# Side-chain swaps in a minibinder against a Granulicella mallensis PilT domain protein

The target was the PilT protein domain protein from Granulicella mallensis.

Target sequence: MTATSRFTVDTNILIYAVDRSDQAKHMIAEKIVRILIARRAKLPLQCLNEFYRATTRKRLLQPVEAEMIVRKYMLFTDIEAATPEDLLQAMSLHQQDNLQFFDSLLICSAIRTGCTILFSEDFQNGRTFGSLTVHNPFTMEDAELHLLLS

Starting binder: GMSERLKRLKRKYKDLQDKVSDAQAEARAALIAWKKGESSKEAYDKAYRREERYLDELEEAYEELFEEMFR

Predicted starting complex, target first:
């Protein structure tokens, strides 16, 4: 039994992993990404779309650099695109909660693909959506994060 | 040749994935035992360092594999 279907990340985690301007967040994001790749974890395709746009728009990466990183994730993680069913569930969640729509879509796609943990800075740590728990990794102790990544 | 090198790199990567998985399980067990007072922080630290070493090796392996596949 593997934990590769247990956690995924939002786009900001991927950005912190290449953005050294906040060293503490960069180090934490690198820890998460190393395990994401090691386990061939689920990764939403939209996170790669947003990563490319954000890092090239901010001039954090040259376009060819961002492309190479995207290709690395495509090779070493299990990419999942959102489905029409995810869209239907996300619209329902968006209408019931005070969430931005894309966050709702990410949550629904993570649930459908078997993830039980989403690492994201944008939610209160420990907030649950059905079988999915969202954790803010930047507010945890190292041992707590390590337990969730194991 | 290149095909044989690619096969070797894929096998190395897979073997390291398995080693990382085993090391993670050991480190998780050591962490839980430490927090229950059944084992030492030193035992956990040793298991954590072993996991980190295999992760370092895995990262080197996937960089080699990626370069071979997508030069």
């Amino acid at each position: 039994m593997t934990a590769t279907s247990r956690f995924t990340v939002d786009t900001n985690i991927l950005i912190y992993a290449v953005d050294r301007s906040d060293q503490a967040k960069h180090m934490i994001a690198e820890k998460i990404v190393r395990i994401l790749i090691a386990r061939r974890a689920k990764l939403p395709l939209q996170c790669l779309n947003e990563f490319y746009r954000a890092t090239t728009r901010k001039r954090l990466l040259q376009p060819v650099e961002a492309e190479m990183i995207v290709r690395k994730y495509m090779l070493f993680t299990d990419i999942e695109a959102a489905t029409p069913e995810d869209l239907l569930q996300a619209m329902s969640l968006h209408q019931q909660d005070n969430l931005q729509f894309f966050d709702s879509l990410l949550i629904c796609s993570a649930i459908r693909t078997g993830c039980t943990i989403l690492f994201s800075e944008d939610f209160q740590n420990g907030r649950t959506f059905g079988s999915l728990t969202v954790h803010n990794p930047f507010t945890m102790e190292d041992a707590e994060l390590h337990l969730l990544l194991s | 040749g290149m095909s044989e090198r690619l096969k070797r790199l894929k096998r190395k990567y897979k073997d390291l994935q398995d080693k990382v998985s085993d090391a993670q399980a050991e480190a998780r067990a050591a962490l839980i035992a430490w927090k229950k007072g059944e084992s030492s922080k030193e035992a956990y630290d040793k298991a954590y360092r072993r996991e980190e070493r295999y992760l370092d090796e895995l990262e080197e392996a996937y960089e080699e594999l990626f370069e071979e596949m997508f030069r």

All structures and binding effects were computed, and none has been tested experimentally.

## 1. L55K

Binder L55, in helix 2, lay against target I35 and was swapped for lysine. The predicted verdict was a greatly impaired binder. The variant could not be placed reliably on the target, probably because a charge was poorly suited to this hydrophobic contact.

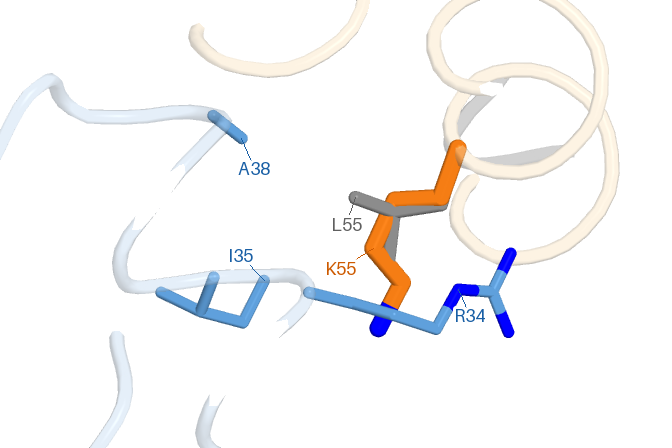
L55K near target R34, I35 and A38, with the old side chain gray, the new one orange and target residues blue. The close-ups each come from a single predicted structure, whose polar contacts are dashed; the description keeps to bonds found in a majority of the models.

## 2. M69L

Binder M69, near the end of helix 2, touched target L75. With leucine there, binding was expected to stay level with the reference, the best design so far. Leucine kept the contact, suggesting that either hydrophobic side chain sufficed.

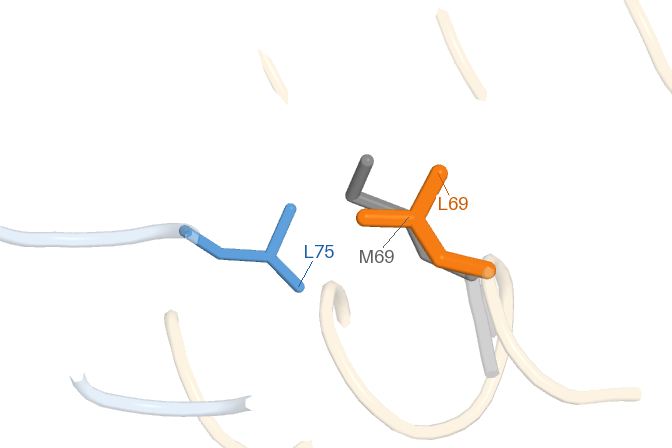
M69L beside target L75.

## 3. R28Y/E63R

Binder R28, in helix 1, hydrogen-bonded to the backbone of target L147 and rested against L147 and S150, while binder E63 formed a salt bridge with target K72. Predicted affinity fell far below the reference. Tyrosine kept the packing without the hydrogen bond, and R63 found no stable partner, perhaps repelled by K72. Either loss could have been responsible.

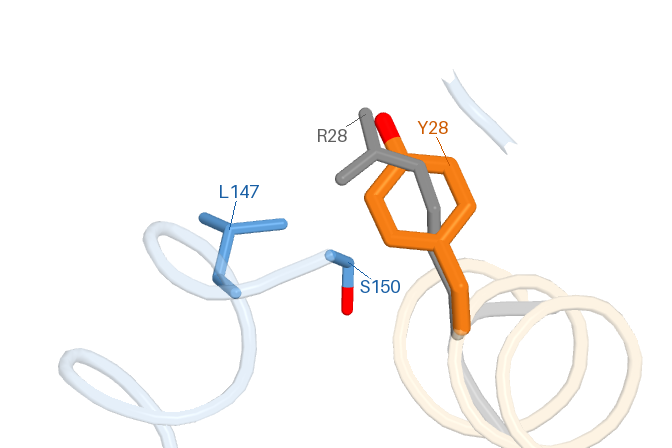
R28Y beside target L147 and S150.

## 4. Q24M/D56T

Binder Q24 hydrogen-bonded to target R39, and binder D56 formed a salt bridge with target R34. The swaps seemed to matter little for predicted binding. M24 lay against target I35 and R39, while T56 only grazed R34. Binder I32 gained contact with target L147, and binder F70 lost target L75. The polar bonds may have been dispensable, or offset by new packing.

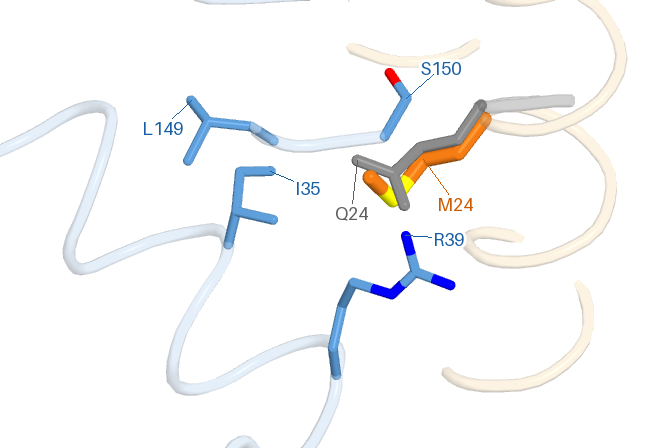
Q24M among target I35, R39, L149 and S150.

## 5. D56P/F66M

Besides removing the salt bridge from binder D56 to target R34, this variant replaced binder F66, which nestled among target M68, R71, K72, L75 and F76. The modeled binder was severely impaired, with no dependable docking position. Proline may have disrupted helix 2, and methionine may have filled the ring's site poorly.

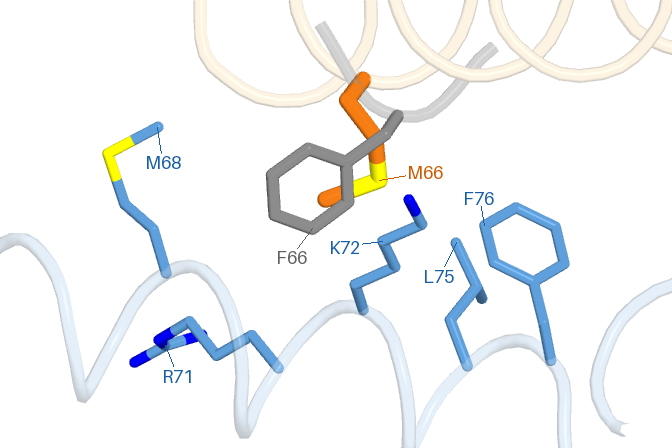
F66M among target M68, R71, K72, L75 and F76.

## 6. E52Q/D56P

Binder E52 brushed target R34, the salt-bridge partner of binder D56. With both acids replaced, binding was expected to decrease sharply. Neither new residue held a target contact. Binder L31 lost target A143, although binder Q24 gained packing against target R39. Since the D56T variant had been tolerated, helix distortion by proline or the removal of two negative charges was a likelier cause than one lost bridge.

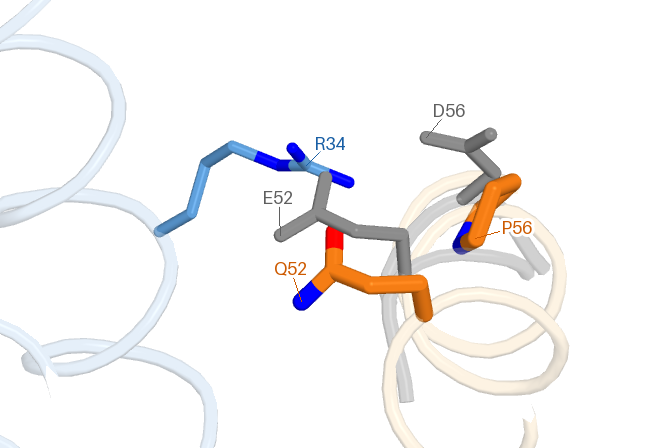
D56P and E52Q near target R34.

## 7. Y62V/F70M

In helix 2, binder Y62 touched target I37 and F76, and binder F70 touched target L75. Predicted affinity increased, and the variant became the reference. Valine kept both of tyrosine's partners, while M70 reached target M68 and R71 instead of L75. The smaller residue or the more flexible one may have fitted better, but neither swap was tested alone.

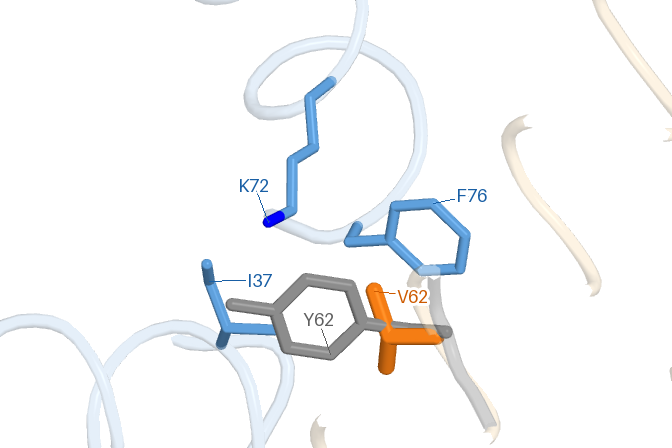
Y62V near target I37, K72 and F76.

## 8. L31A/Y48D

Binder L31 contacted target A143 and L147, and binder Y48 leaned on target H146. The swaps appeared to hurt predicted binding badly. Alanine retained only L147, and aspartate scarcely reached H146. Together they probably removed too much nonpolar cover from the target's C-terminal helix.

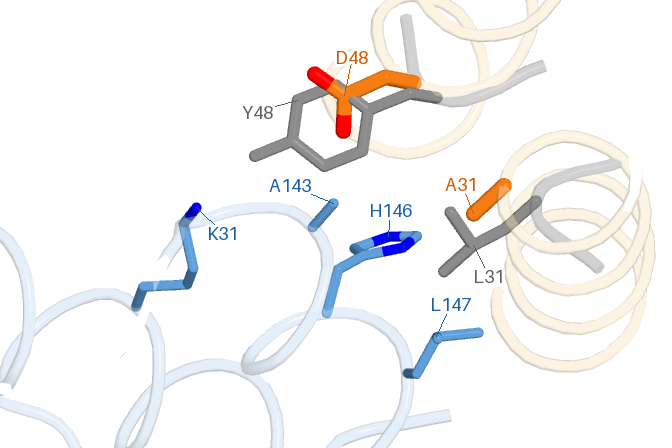
L31A and Y48D near target K31, A143, H146 and L147.

## 9. Y48L/E51Q

Binder Y48 and E51 both lay against target H146, with E51 also hydrogen-bonding to it. The prediction was a roughly equivalent binder. Leucine maintained the H146 contact, suggesting that a ring was unnecessary, whereas Q51 merely skimmed target I35 and binder Y44 lost its packing against H146.

Compensation may have come from helix 1. Binder Q24 gained contact with target I35 and a hydrogen bond to the target L149 backbone, and binder R28 bonded to target S150.

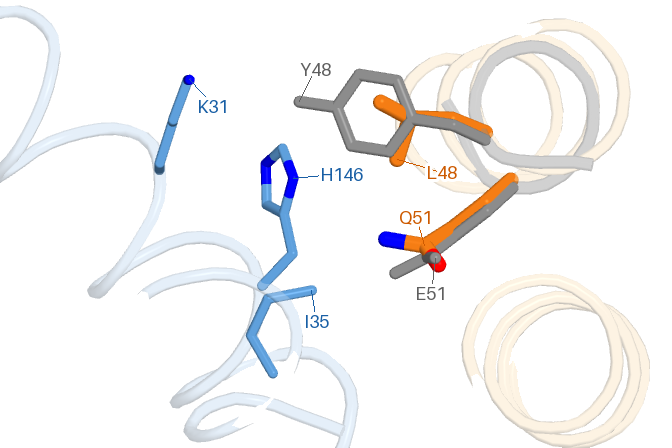
Y48L and E51Q near target K31, I35 and H146.

## 10. L58F

Binder L58, midway along helix 2, touched target A38. With phenylalanine there, binding was expected to increase, and the swap was carried into the reference alongside Y62V/F70M. The ring reached target I37 as well as A38, probably covering this nonpolar patch more fully.

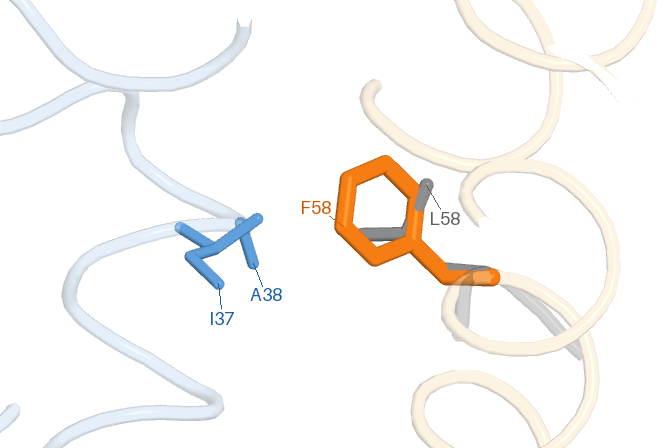
L58F beside target I37 and A38.

## 11. F58W

Binder F58, lying across target I37 and A38, was enlarged to tryptophan. Computed affinity dropped far below the reference. W58 kept both partners, although binder E51 lost its packing against target H146. The contacts hardly explained so large a drop, but the indole may have been too bulky for the site.

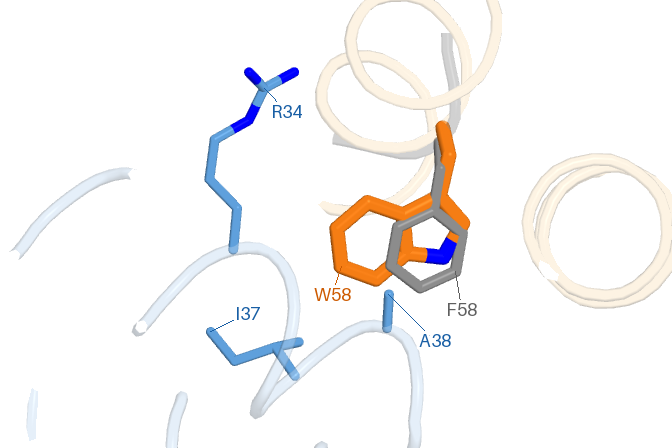
F58W near target R34, I37 and A38.

## 12. Q24M/M69L

In the current reference, binder Q24 rested against target I35 and binder M69 against target L75. The pair seemed to leave predicted binding about unchanged. M24 added target R39 to its I35 contact, and L69 kept L75. Both positions apparently allowed some latitude.

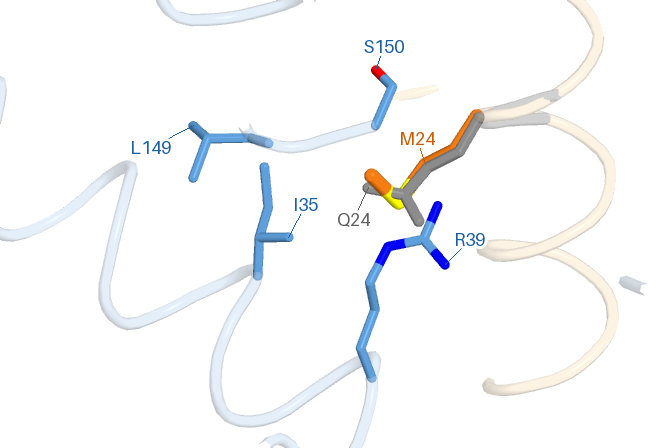
Q24M among target I35, R39, L149 and S150.

## 13. M69L

The swap of binder M69, still touching target L75, was repeated alone on the current reference. The modeled binder was again about equivalent. Leucine preserved the contact, supporting the inference that the two residues were interchangeable here.

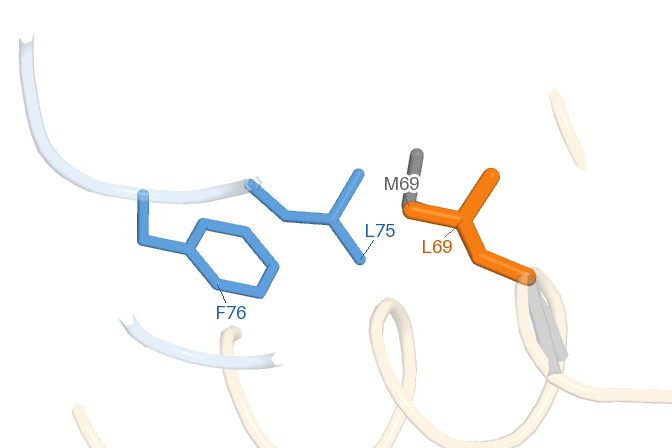
M69L near target L75 and F76.

## 14. L55R/L65Q

Binder L55 now contacted target R34 and I35, and binder L65 contacted target F76. Binding was expected to fall steeply with both leucines replaced. R55 retained only I35, Q65 still touched F76, and binder E52 and E59 lost the salt bridges they had made with R34 in the reference. A positive charge beside R34 plausibly disturbed these pairings, consistent with L55K, though the polar Q65 may have contributed.

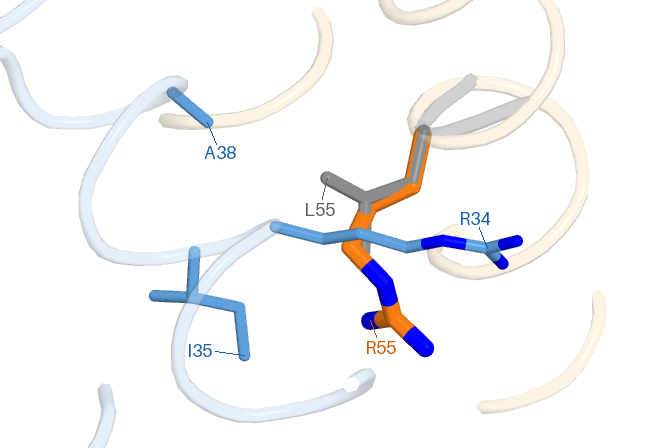
L55R near target R34, I35 and A38.

## 15. L55E/F66D

Acids replaced binder L55, against target R34 and I35, and binder F66, against target M68, R71, K72, L75 and F76. Predicted affinity was far lower than the reference. E55 kept I35 and formed a salt bridge with target K31, but D66 retained only K72 and F76. Binder E51 lost packing against target H146, binder E59 lost packing against R34, and binder E52 lost its R34 bridge. The new ion pair apparently could not make up for the lost contacts.

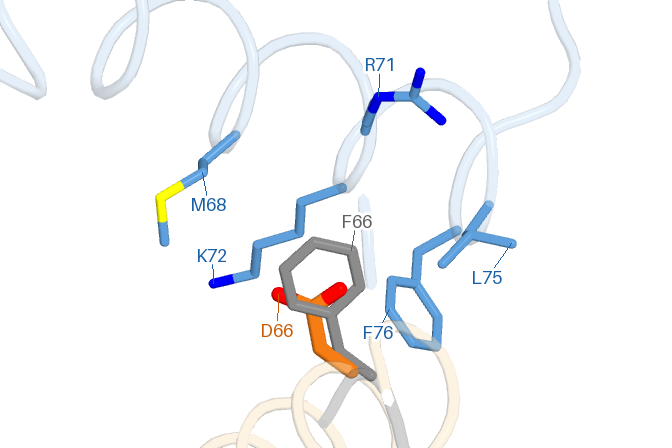
F66D among target M68, R71, K72, L75 and F76.

## 16. Q24W/F58W

Tryptophans replaced binder Q24, which touched target I35, and binder F58, which touched target I37 and A38. The swaps seemed very harmful to predicted binding. W24 contacted target R39 and S150 instead, and W58 kept its partners. Binder Y44 lost packing against target H146, and binder L55 lost target R34. Because F58W alone had caused a large drop, the effect of Q24W remained unclear.

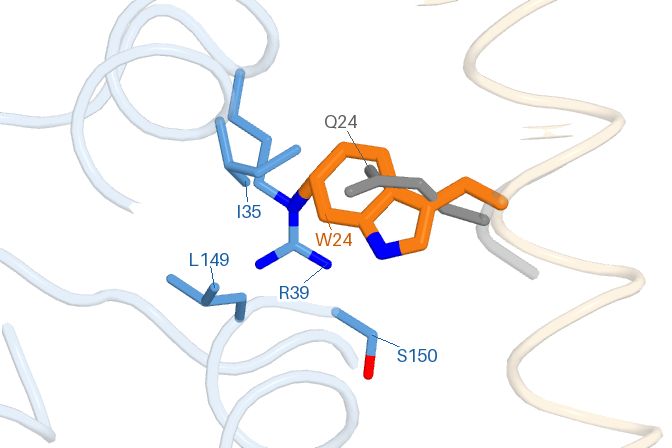
Q24W among target I35, R39, L149 and S150.

## Final design and target preferences

The best design, from variant 10, carried L58F/Y62V/F70M. It was predicted to bind far better than the starting binder, with a confidently modeled interface.

Final binder: GMSERLKRLKRKYKDLQDKVSDAQAEARAALIAWKKGESSKEAYDKAYRREERYLDEFEEAVEELFEEMMR

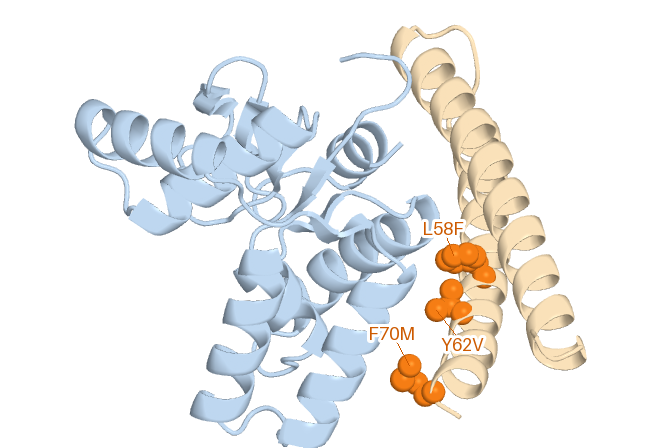
The final complex, with the target pale blue, the binder pale orange and side chains that differ from the start as orange spheres.

The predictions favored a nonpolar face along binder helix 2, with leucine at 55 against target I35 and phenylalanine at 58 over target I37 and A38. Binder V62, L65, F66, M69 and M70 covered the target patch from M68 to F76. F66 had the broadest reach, V62 and M70 were favored as a pair, and position 69 accepted methionine or leucine.

At the target's C-terminal end, the favored designs kept binder R28 for backbone hydrogen bonding, binder L31 against target A143 and L147, and tyrosine or leucine at 48 against target H146. Binder acids at 52, 56 and 59 paired with target R34, and binder E63 with target K72, although a variant with threonine at 56 was tolerated. Position 24 accepted glutamine or methionine.

The predictions most clearly disfavored lysine at binder position 55 and tryptophan at 58. On evidence from paired swaps only, they also argued against other charges at 55, proline at 56, replacing F66, reversing the charge at 63 and thinning the nonpolar cover at 31 and 48.